# A nanobody against a bacterial HotDog ACOT-type domain

A lone histidine sits in a loop at one end of the site we are studying. Beside it run strands bearing valines, isoleucines and small polar residues, flanked by helices that carry several charges. The target is a bacterial HotDog ACOT-type domain-containing protein, and the binder is a nanobody of 114 residues.

Target sequence: MMPHQVNNLGHVFGGEVLSMVDRAAAVAAMRHAGRPSVTVSIDRVEFVEPIHTGELVTCTARVNFVGRTSMEIGVRVEAEDLLTGTRRHTNTCLLTFVAIDENHRPCPVPPLDLSDPEDEKRAREGRRRREVREELDRELAD

Starting nanobody: QVQLVESGGGLVQAGGSLRLSCAASGSNLALILVGWYRQAPGKQRELVAAINFLGDTKYADSVKGRFTLSRDNAKNTVYLQMNSLKPEDTAVYYCNVERYESYWGQGTQVTVSS

Predicted starting complex, target first:
């Protein structure tokens, strides 16, 4: 995913960052799926420190793991002070995307290439997160 | 488990308006994609409108300019305002969320008379 730069004279607040996050995640999801994909949920969002005016915001997205039609996308958000070169990790977001056909129905996605050990670990961790979220959803519905 | 309850359907004359509501329990609608679908007899269920966690909305071409989605996060409810209704809008309207599974409400009948 190519970084998206934000350079505003005002402050950058959470809604604008989340929009950047969604756009970065969409590129990663669609590149993997090979077809249009939509955000179905934001599964993890943390309160982030303000990003200051003039800082370069970089959103880096990757596919963590995939189900049959779904993809968990992780997005790392960093802010860089261009005058000092200081970089800081401000947030990590997790989103779920689903690939869709021309009738807006879910359709299958290709499996991940897990030959790299880091990718395999990430997929295992993502699957575990989904299992935990599914258990929590069942408990809250009761 | 996510539960979705639609309301607001009914019989209305062509040119009239209805407002559908989708209230949820077991899920925060502000964080997920919520869709309205409709199904007329003998036809496949089709997407009418959707709203994502950013508040961005998407509409089917057949309803653009006539239907408006909105969300009330405090009530965990999504609304579909349907104006300038036509007989071809007659269908059962369903609220949908997708997360790990697809969740649907029971549906609410909308009937538009000539």
């Amino acid at each position: 995913m190519m970084p998206h730069q934000v350079n505003n004279l005002g402050h950058v607040f959470g809604g604008e960052v989340l929009s950047m996050v969604d756009r970065a995640a969409a590129v990663a999801a669609m590149r993997h799926a090979g077809r249009p994909s939509v955000t179905v949920s934001i599964d993890r969002v943390e309160f982030v420190e303000p990003i200051h005016t003039g800082e370069l915001v970089t959103c880096t997205a990757r596919v963590n793991f995939v189900g049959r039609t779904s993809m968990e996308i992780g997005v790392r958000v960093e802010a860089e002070d261009l005058l000092t070169g200081t970089r800081r990790h401000t947030n990590t977001c997790l989103l779920t995307f689903v690939a869709i056909d021309e009738n807006h129905r879910p359709c299958p996605v290709p499996p991940l290439d897990l030959s790299d050990p880091e990718d395999e670990k990430r997929a295992r961790e993502g699957r575990r997160r989904r299992e935990v979220r599914e258990e929590l959803d069942r408990e809250l519905a009761d | 488990q996510v539960q979705l309850v639609e309301s607001g359907g009914g019989l209305v004359q062509a040119g009239g308006s209805l407002r559908l509501s989708c209230a949820a329990s077991g899920s925060n609608l502000a964080l997920i994609l919520v869709g309205w679908y409709r199904q007329a007899p003998g036809k496949q269920r089709e997407l009418v409108a959707a709203i994502n966690f950013l508040g961005d909305t998407k509409y089917a071409d057949s309803v653009k300019g006539r239907f408006t989605l909105s969300r009330d996060n405090a009530k965990n409810t999504v609304y579909l305002q349907m104006n300038s209704l036509k007989p071809e809008d007659t269908a059962v309207y369903y609220c949908n969320v997708e997360r790990y599974e697809s969740y649907w409400g029971q549906g609410t009948q909308v009937t538009v008379s000539s």

Every structure and ranking here is computed, and none has been confirmed by experiment. Numbering runs sequentially along each chain, with no antibody scheme. Each trial mutates the incumbent, the best design so far, and its mutations are carried forward only if the variant ranks higher.

## CDR3 and the charged helix

Problem: Tyr100, in the binder's CDR3, lies against the target's helical Arg130, Arg133 and Glu134, and hydrogen-bonds to Arg133. What does Y100R do?

Solution: It ranks lower, and the variant has no reliable placement on the target. A flat ring can rest against arginine side chains, whereas another positive charge is probably unwelcome among them.

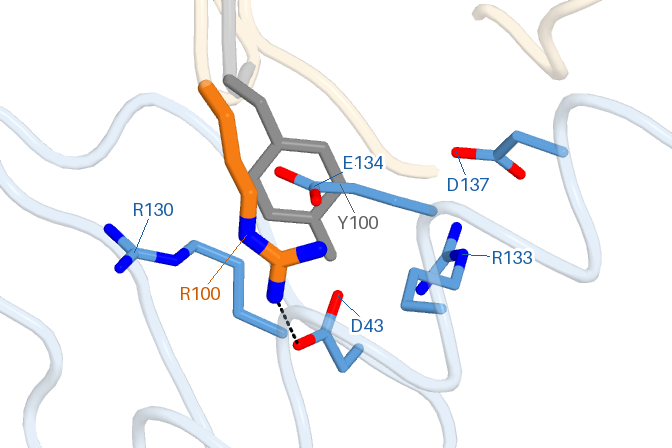
Y100R is shown near the target's Arg130, Arg133 and Glu134, with the old side chain gray, the new one orange and target residues blue. In every panel, a dashed line is a polar contact in that particular model; the text counts only contacts that most of the models share.

Problem: Next door, the binder's Arg99 forms salt bridges with the target's Asp43 and Asp137, although it also approaches Arg133. How does R99G fare?

Solution: It ranks far lower, with no convincing pose. Glycine removes the repulsion from Arg133, but it also gives up the salt bridges and may leave CDR3 too flexible.

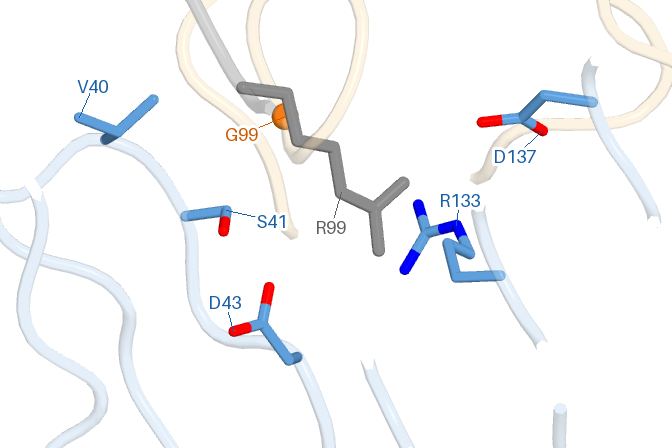
R99G is shown with the target's Asp43, Arg133 and Asp137.

Problem: What if both positions become histidine, R99H and Y100H, together with I32L in CDR1?

Solution: The ranking is about level, so the incumbent stays. The binder's Leu32 rests on the target's Ser41 as isoleucine did. His100 keeps a ring against the target's Arg133 and a hydrogen bond to it, while His99 makes no lasting contact. In this combination, at least, the salt bridges of Arg99 are dispensable.

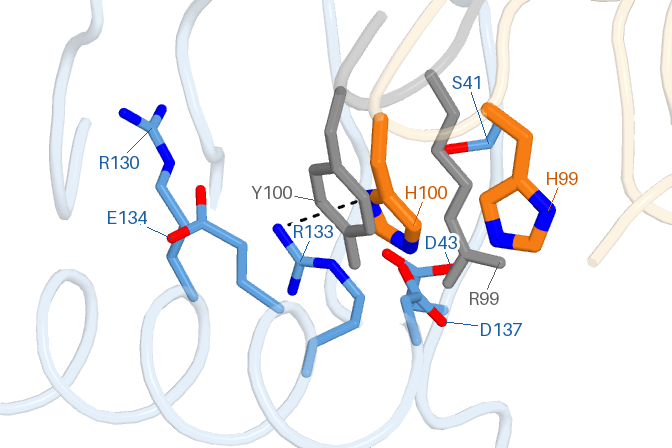
Y100H and R99H are shown with the target's Asp43, Arg130, Arg133 and Asp137.

## CDR1 and CDR2 along the strand and helix

Problem: The binder's Leu31, in CDR1, touches the target's strand residue Ile42, and their backbones share a hydrogen bond. Does L31F change the ranking?

Solution: It stays much the same, and the leucine is kept. Phenylalanine preserves both interactions. A backbone bond needs no particular side chain, and the larger ring finds no new partner.

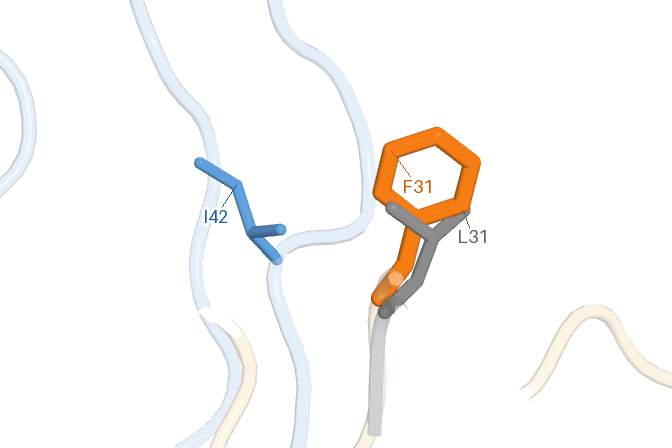
L31F is shown beside the target's Ile42.

Problem: What comes of N52Y and K58S in CDR2, combined with R99A?

Solution: The variant ranks far lower. In the incumbent, the binder's Asn52 only grazes the target's Asp22, Lys58 hydrogen-bonds to the loop histidine, His104, and Arg99 pairs with aspartates. Serine and alanine are probably too short for those roles, but with the new pose uncertain, no single mutation can be blamed.

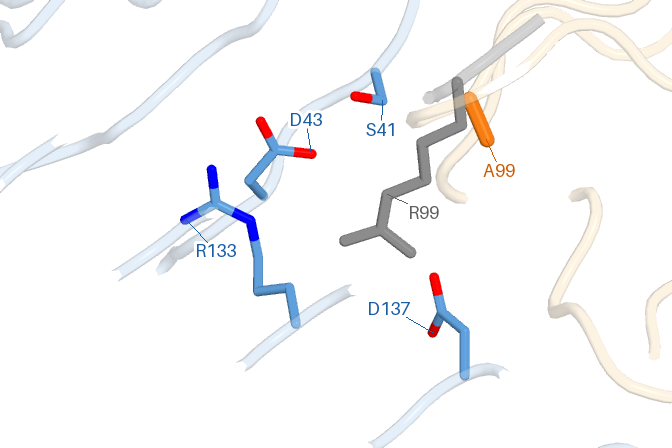
R99A, laid onto the earlier design's pose, is shown with the target's Asp43, Arg133 and Asp137.

Problem: The binder's Leu54, in CDR2, nestles against Leu18, Ser19 and Asp22 on a target helix. Where does L54M rank?

Solution: It ranks lower, and its position on the target is unresolved. Both side chains are hydrophobic, so shape may be the issue: compact, branched leucine could suit this patch better than flexible methionine.

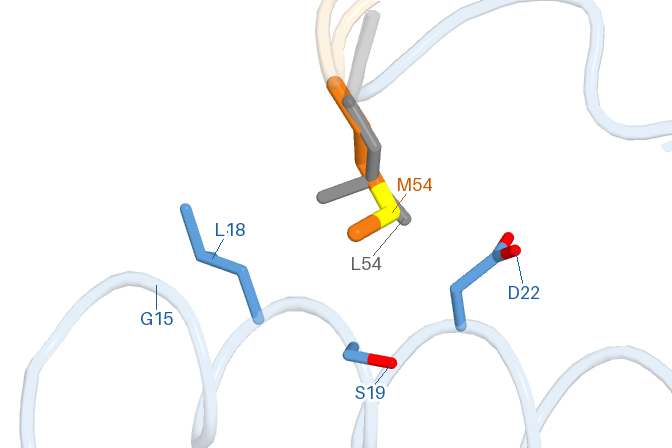
L54M is shown with the target's Leu18, Ser19 and Asp22.

Problem: The binder's Phe53 reaches the target's Asp22, Thr39, Ile42 and Leu95. What happens with F53I, alongside I32F and R99G?

Solution: This set ranks far lower and yields no trustworthy pose. Isoleucine may not span helix and strands as the ring does, and Phe32 adds bulk by the target's Ser41. However, R99G was very costly alone, so we learn little about the other two.

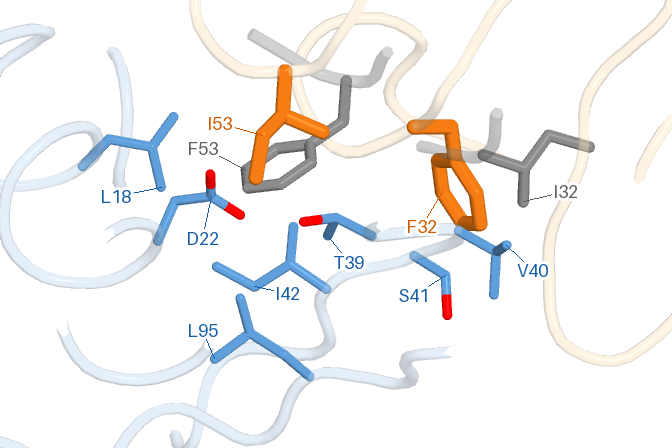
F53I and I32F are shown with the target's Asp22, Thr39, Ser41, Ile42 and Leu95.

## CDR3 between helix and strands

Problem: Return to the binder's Tyr100. What does the uncharged substitution Y100M do?

Solution: The design ranks far lower, with no dependable placement, so positive charge cannot be the only hazard here. Tyrosine and histidine both offer the target's Arg133 a flat ring that can hydrogen-bond. Methionine and arginine lack that ring, which may be what matters.

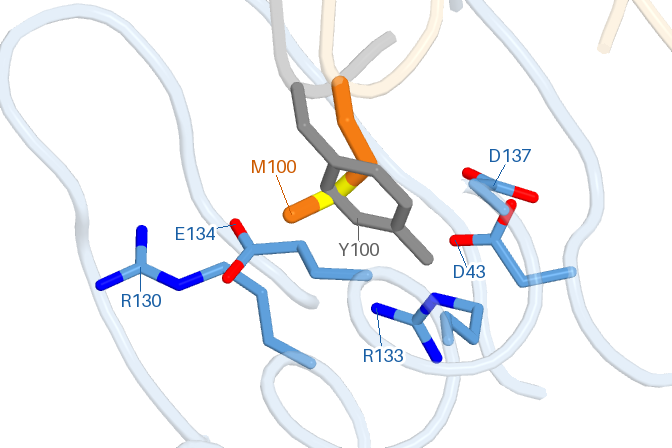
Y100M is shown with the target's Arg130, Arg133 and Glu134.

Problem: How about Y100I, with I32L and L33G in CDR1?

Solution: Together they rank far lower, and no clear pose emerges. Leu32 was tolerated in an earlier combination, so suspicion falls on the others. Ile100 lacks a ring, and Gly33 removes the leucine side chain that lay on the target's Val40, beside a hydrogen bond between their backbones.

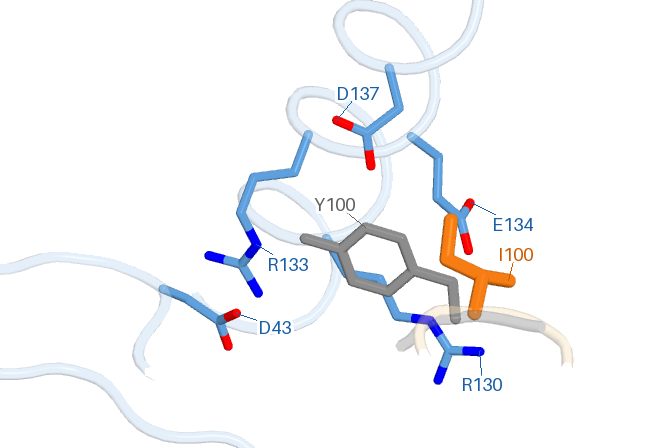
Y100I, laid onto the earlier design's pose, is shown with the target's Arg130, Arg133 and Glu134.

Problem: The binder's Glu98, in CDR3, sits against the target's Val40. What follows from E98L?

Solution: It ranks far higher and becomes the incumbent. Leucine keeps the contact with Val40 and adds the target's Val98. The binder's Leu33 now also reaches the target's Val38, while Arg99 loses its salt bridge to Asp43. Valines offer a carboxylate nothing in exchange for the water it sheds, so a nonpolar side chain is plausibly the better match.

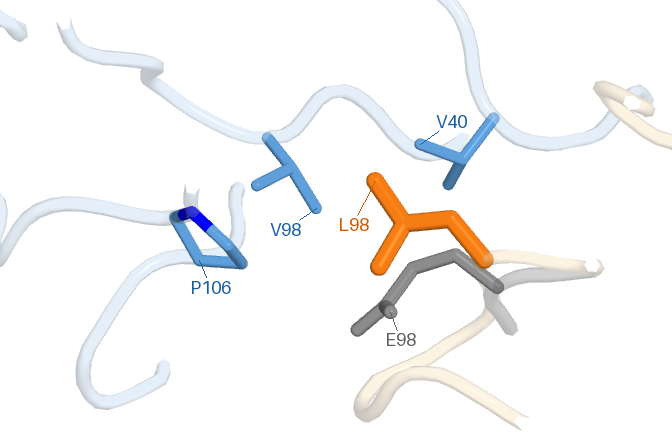
E98L is shown with the target's Val40, Val98 and Pro106.

Problem: With Leu98 in place, how do F53W, L54V and R99Q perform?

Solution: They rank far lower, and the complex cannot be modelled with confidence. Tryptophan enlarges the binder's ring between helix and strands, valine shortens its reach toward the target's Leu18, and glutamine cannot keep the salt bridge to Asp137. Any of these could contribute.

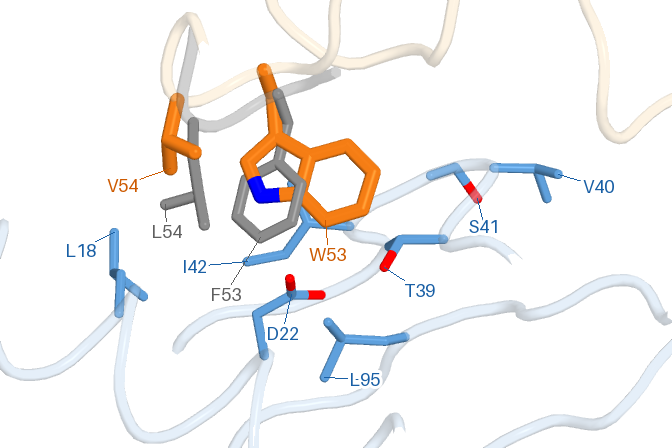
F53W and L54V, laid onto the earlier design's pose, are shown with the target's Leu18, Asp22, Thr39 and Ile42.

## The histidine loop and neighboring strands

Problem: What is the effect of I32S and L33Y in CDR1, with K58Y in CDR2?

Solution: The variant ranks higher, and all three mutations pass into the new incumbent. The binder's Tyr33 still covers the target's Val38 and Val40, and now hydrogen-bonds to His104. Tyr58 leans on that histidine where lysine had hydrogen-bonded to it. The framework joins in, with Tyr37 bonding to the backbone of the target's Asn103 and His104, and the backbone of Arg45 bonding to Asn103.

There are losses too. The binder's Ser32 merely brushes Val40, Leu31 gives up its hold on Ile42, Phe53 leaves Leu95, and the backbone bond from position 33 to Val40 goes. The design seems to trade strand pairing for a grip on the loop, though this trial cannot divide the credit.

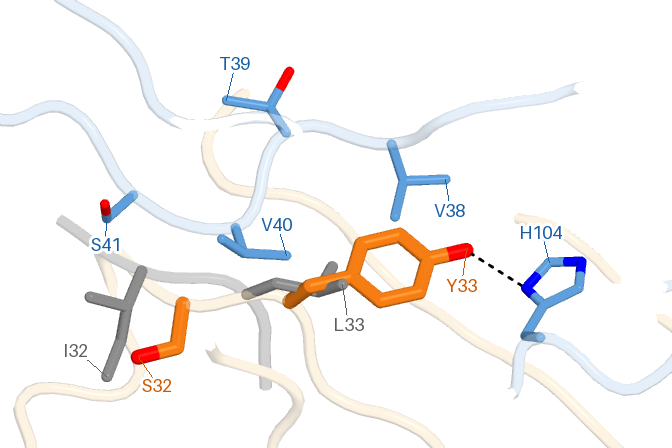
L33Y and I32S are shown with the target's Val38, Val40, Ser41 and His104.

Problem: The binder's Leu98 now lies among the target's Val40, Val98 and Pro106. What results from L98W, together with L31Y and F53M?

Solution: The result ranks far lower, without a credible pose. Tryptophan may be too large for this patch, and methionine takes away the ring that met the target's Thr39 and Ile42. Leu31 had only a slight contact to lose. The three effects cannot be separated.

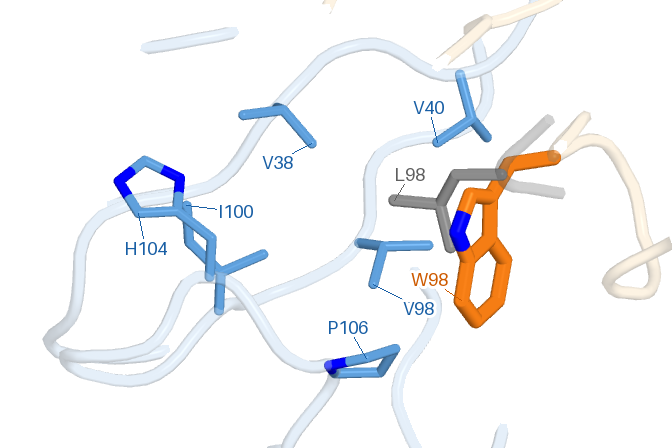
L98W is shown with the target's Val40, Val98 and Pro106.

Problem: What if CDR3 takes L98G, R99W and S102M?

Solution: The design ranks far lower, and the binder shifts on the target. Gly98 scarcely reaches the strand, while Met102, replacing a serine that skimmed Pro106, takes over the target's Val40, Val98 and Pro106. Trp99 lies on Ser41, bonds to it through the backbone, and hydrogen-bonds to Asp137.

CDR1 regains its backbone bonds to Val40 and Ile42, but the binder's Tyr33 loses Val38 and His104, and Tyr37 loses Asn103. The new contacts apparently fail to repay the loosened hold on the loop.

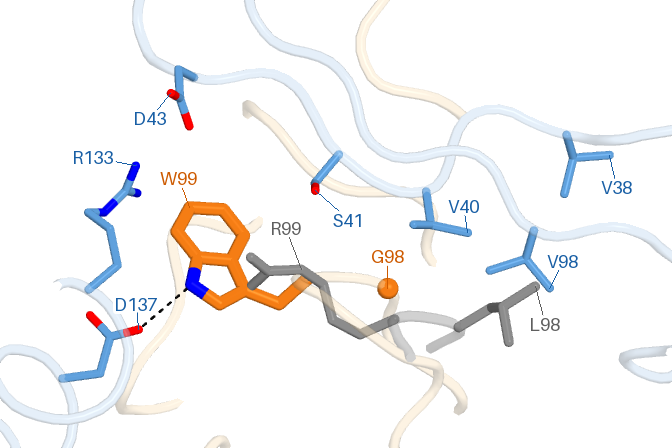
R99W and L98G are shown with the target's Val40, Ser41, Val98 and Asp137.

Problem: In the incumbent, the binder's Arg99 rests on the target's Ser41, still close to Arg133. How does R99P rank?

Solution: It ranks far lower, and its docking is uncertain. Arg99 has no salt bridge to lose by now, so the contacts explain little. Proline may distort the CDR3 backbone between Leu98 and Tyr100.

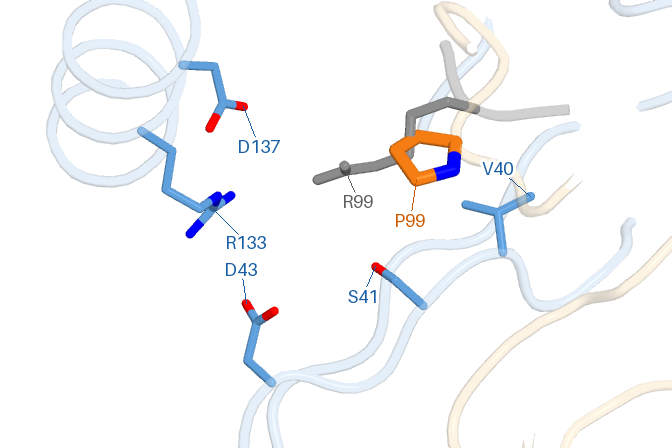
R99P is shown with the target's Ser41, Arg133 and Asp137.

Problem: Y33F removes just a hydroxyl group from the binder. What difference does it make?

Solution: The variant ranks far lower. The ring still covers the target's Val38 and Val40, but the hydrogen bond to His104 disappears, as do the bonds from the binder's Tyr37, Arg45 and Leu47 to Asn103. This single mutation suggests that the hydroxyl holds the loop and framework in register.

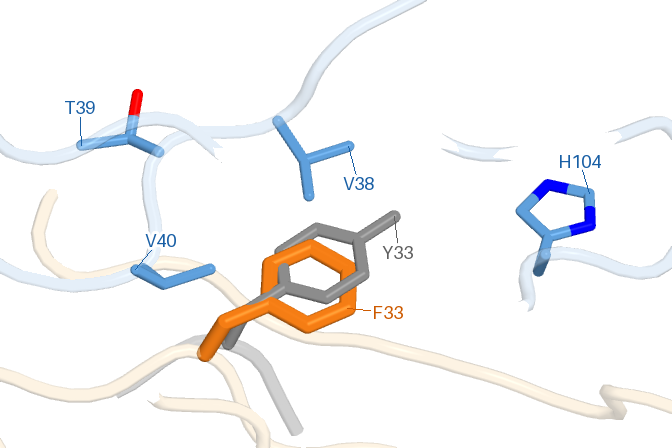
Y33F is shown with the target's Val38, Val40 and His104.

Problem: What do L31E, F53D and Y58H do to the incumbent?

Solution: They rank far lower, leaving no well-defined pose. The binder's Asp53 would bring a negative charge toward the target's Asp22 and abandon the ring's contact with Ile42. Glu31 adds another charge near the strand, and His58 offers His104 a smaller ring. Each is a possible cause.

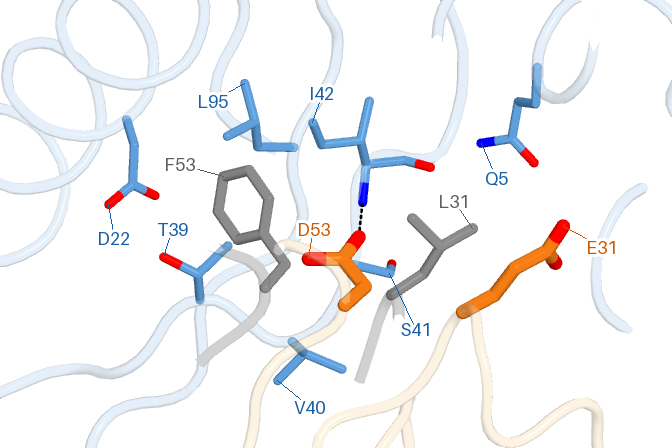
F53D and L31E are shown with the target's Asp22, Thr39, Val40 and Ile42.

## The whole interface

The best design carries I32S, L33Y, K58Y and E98L. It ranks far higher than the start, and its interface is predicted with confidence.

Final nanobody: QVQLVESGGGLVQAGGSLRLSCAASGSNLALSYVGWYRQAPGKQRELVAAINFLGDTYYADSVKGRFTLSRDNAKNTVYLQMNSLKPEDTAVYYCNVLRYESYWGQGTQVTVSS

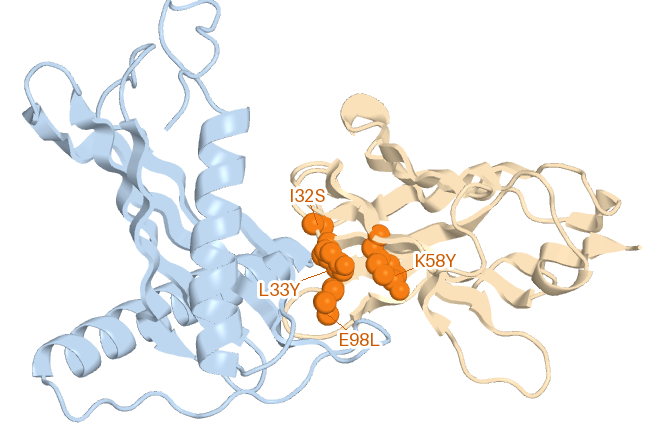
The final complex is shown with the target pale blue, the binder pale orange and the side chains that differ from the start as orange spheres.

The predictions favor a binder that covers the strand valines and hydrogen-bonds to the histidine loop. The clearest preferences are leucine at binder position 98, against the target's Val40, Val98 and Pro106, and tyrosine at 33, with its ring on Val38 and Val40 and its hydroxyl at His104. The binder's Tyr58 and framework residues Tyr37, Arg45 and Leu47 complete the hold on Asn103 and His104.

In CDR2, the predictions favor keeping Leu54 against the helix and Phe53 beside it, although 53 was only ever changed in combination. At 100 they favor a ring that can hydrogen-bond, a preference tested before Tyr100 settled against the target's Ser70, Thr96 and Arg130. Next to it, the binder's Glu101 forms a salt bridge with the target's Arg68.

On this computed evidence, avoid glutamate at 98, glycine or proline at 99, methionine at 54, arginine or methionine at 100, and the loss of the hydroxyl at 33.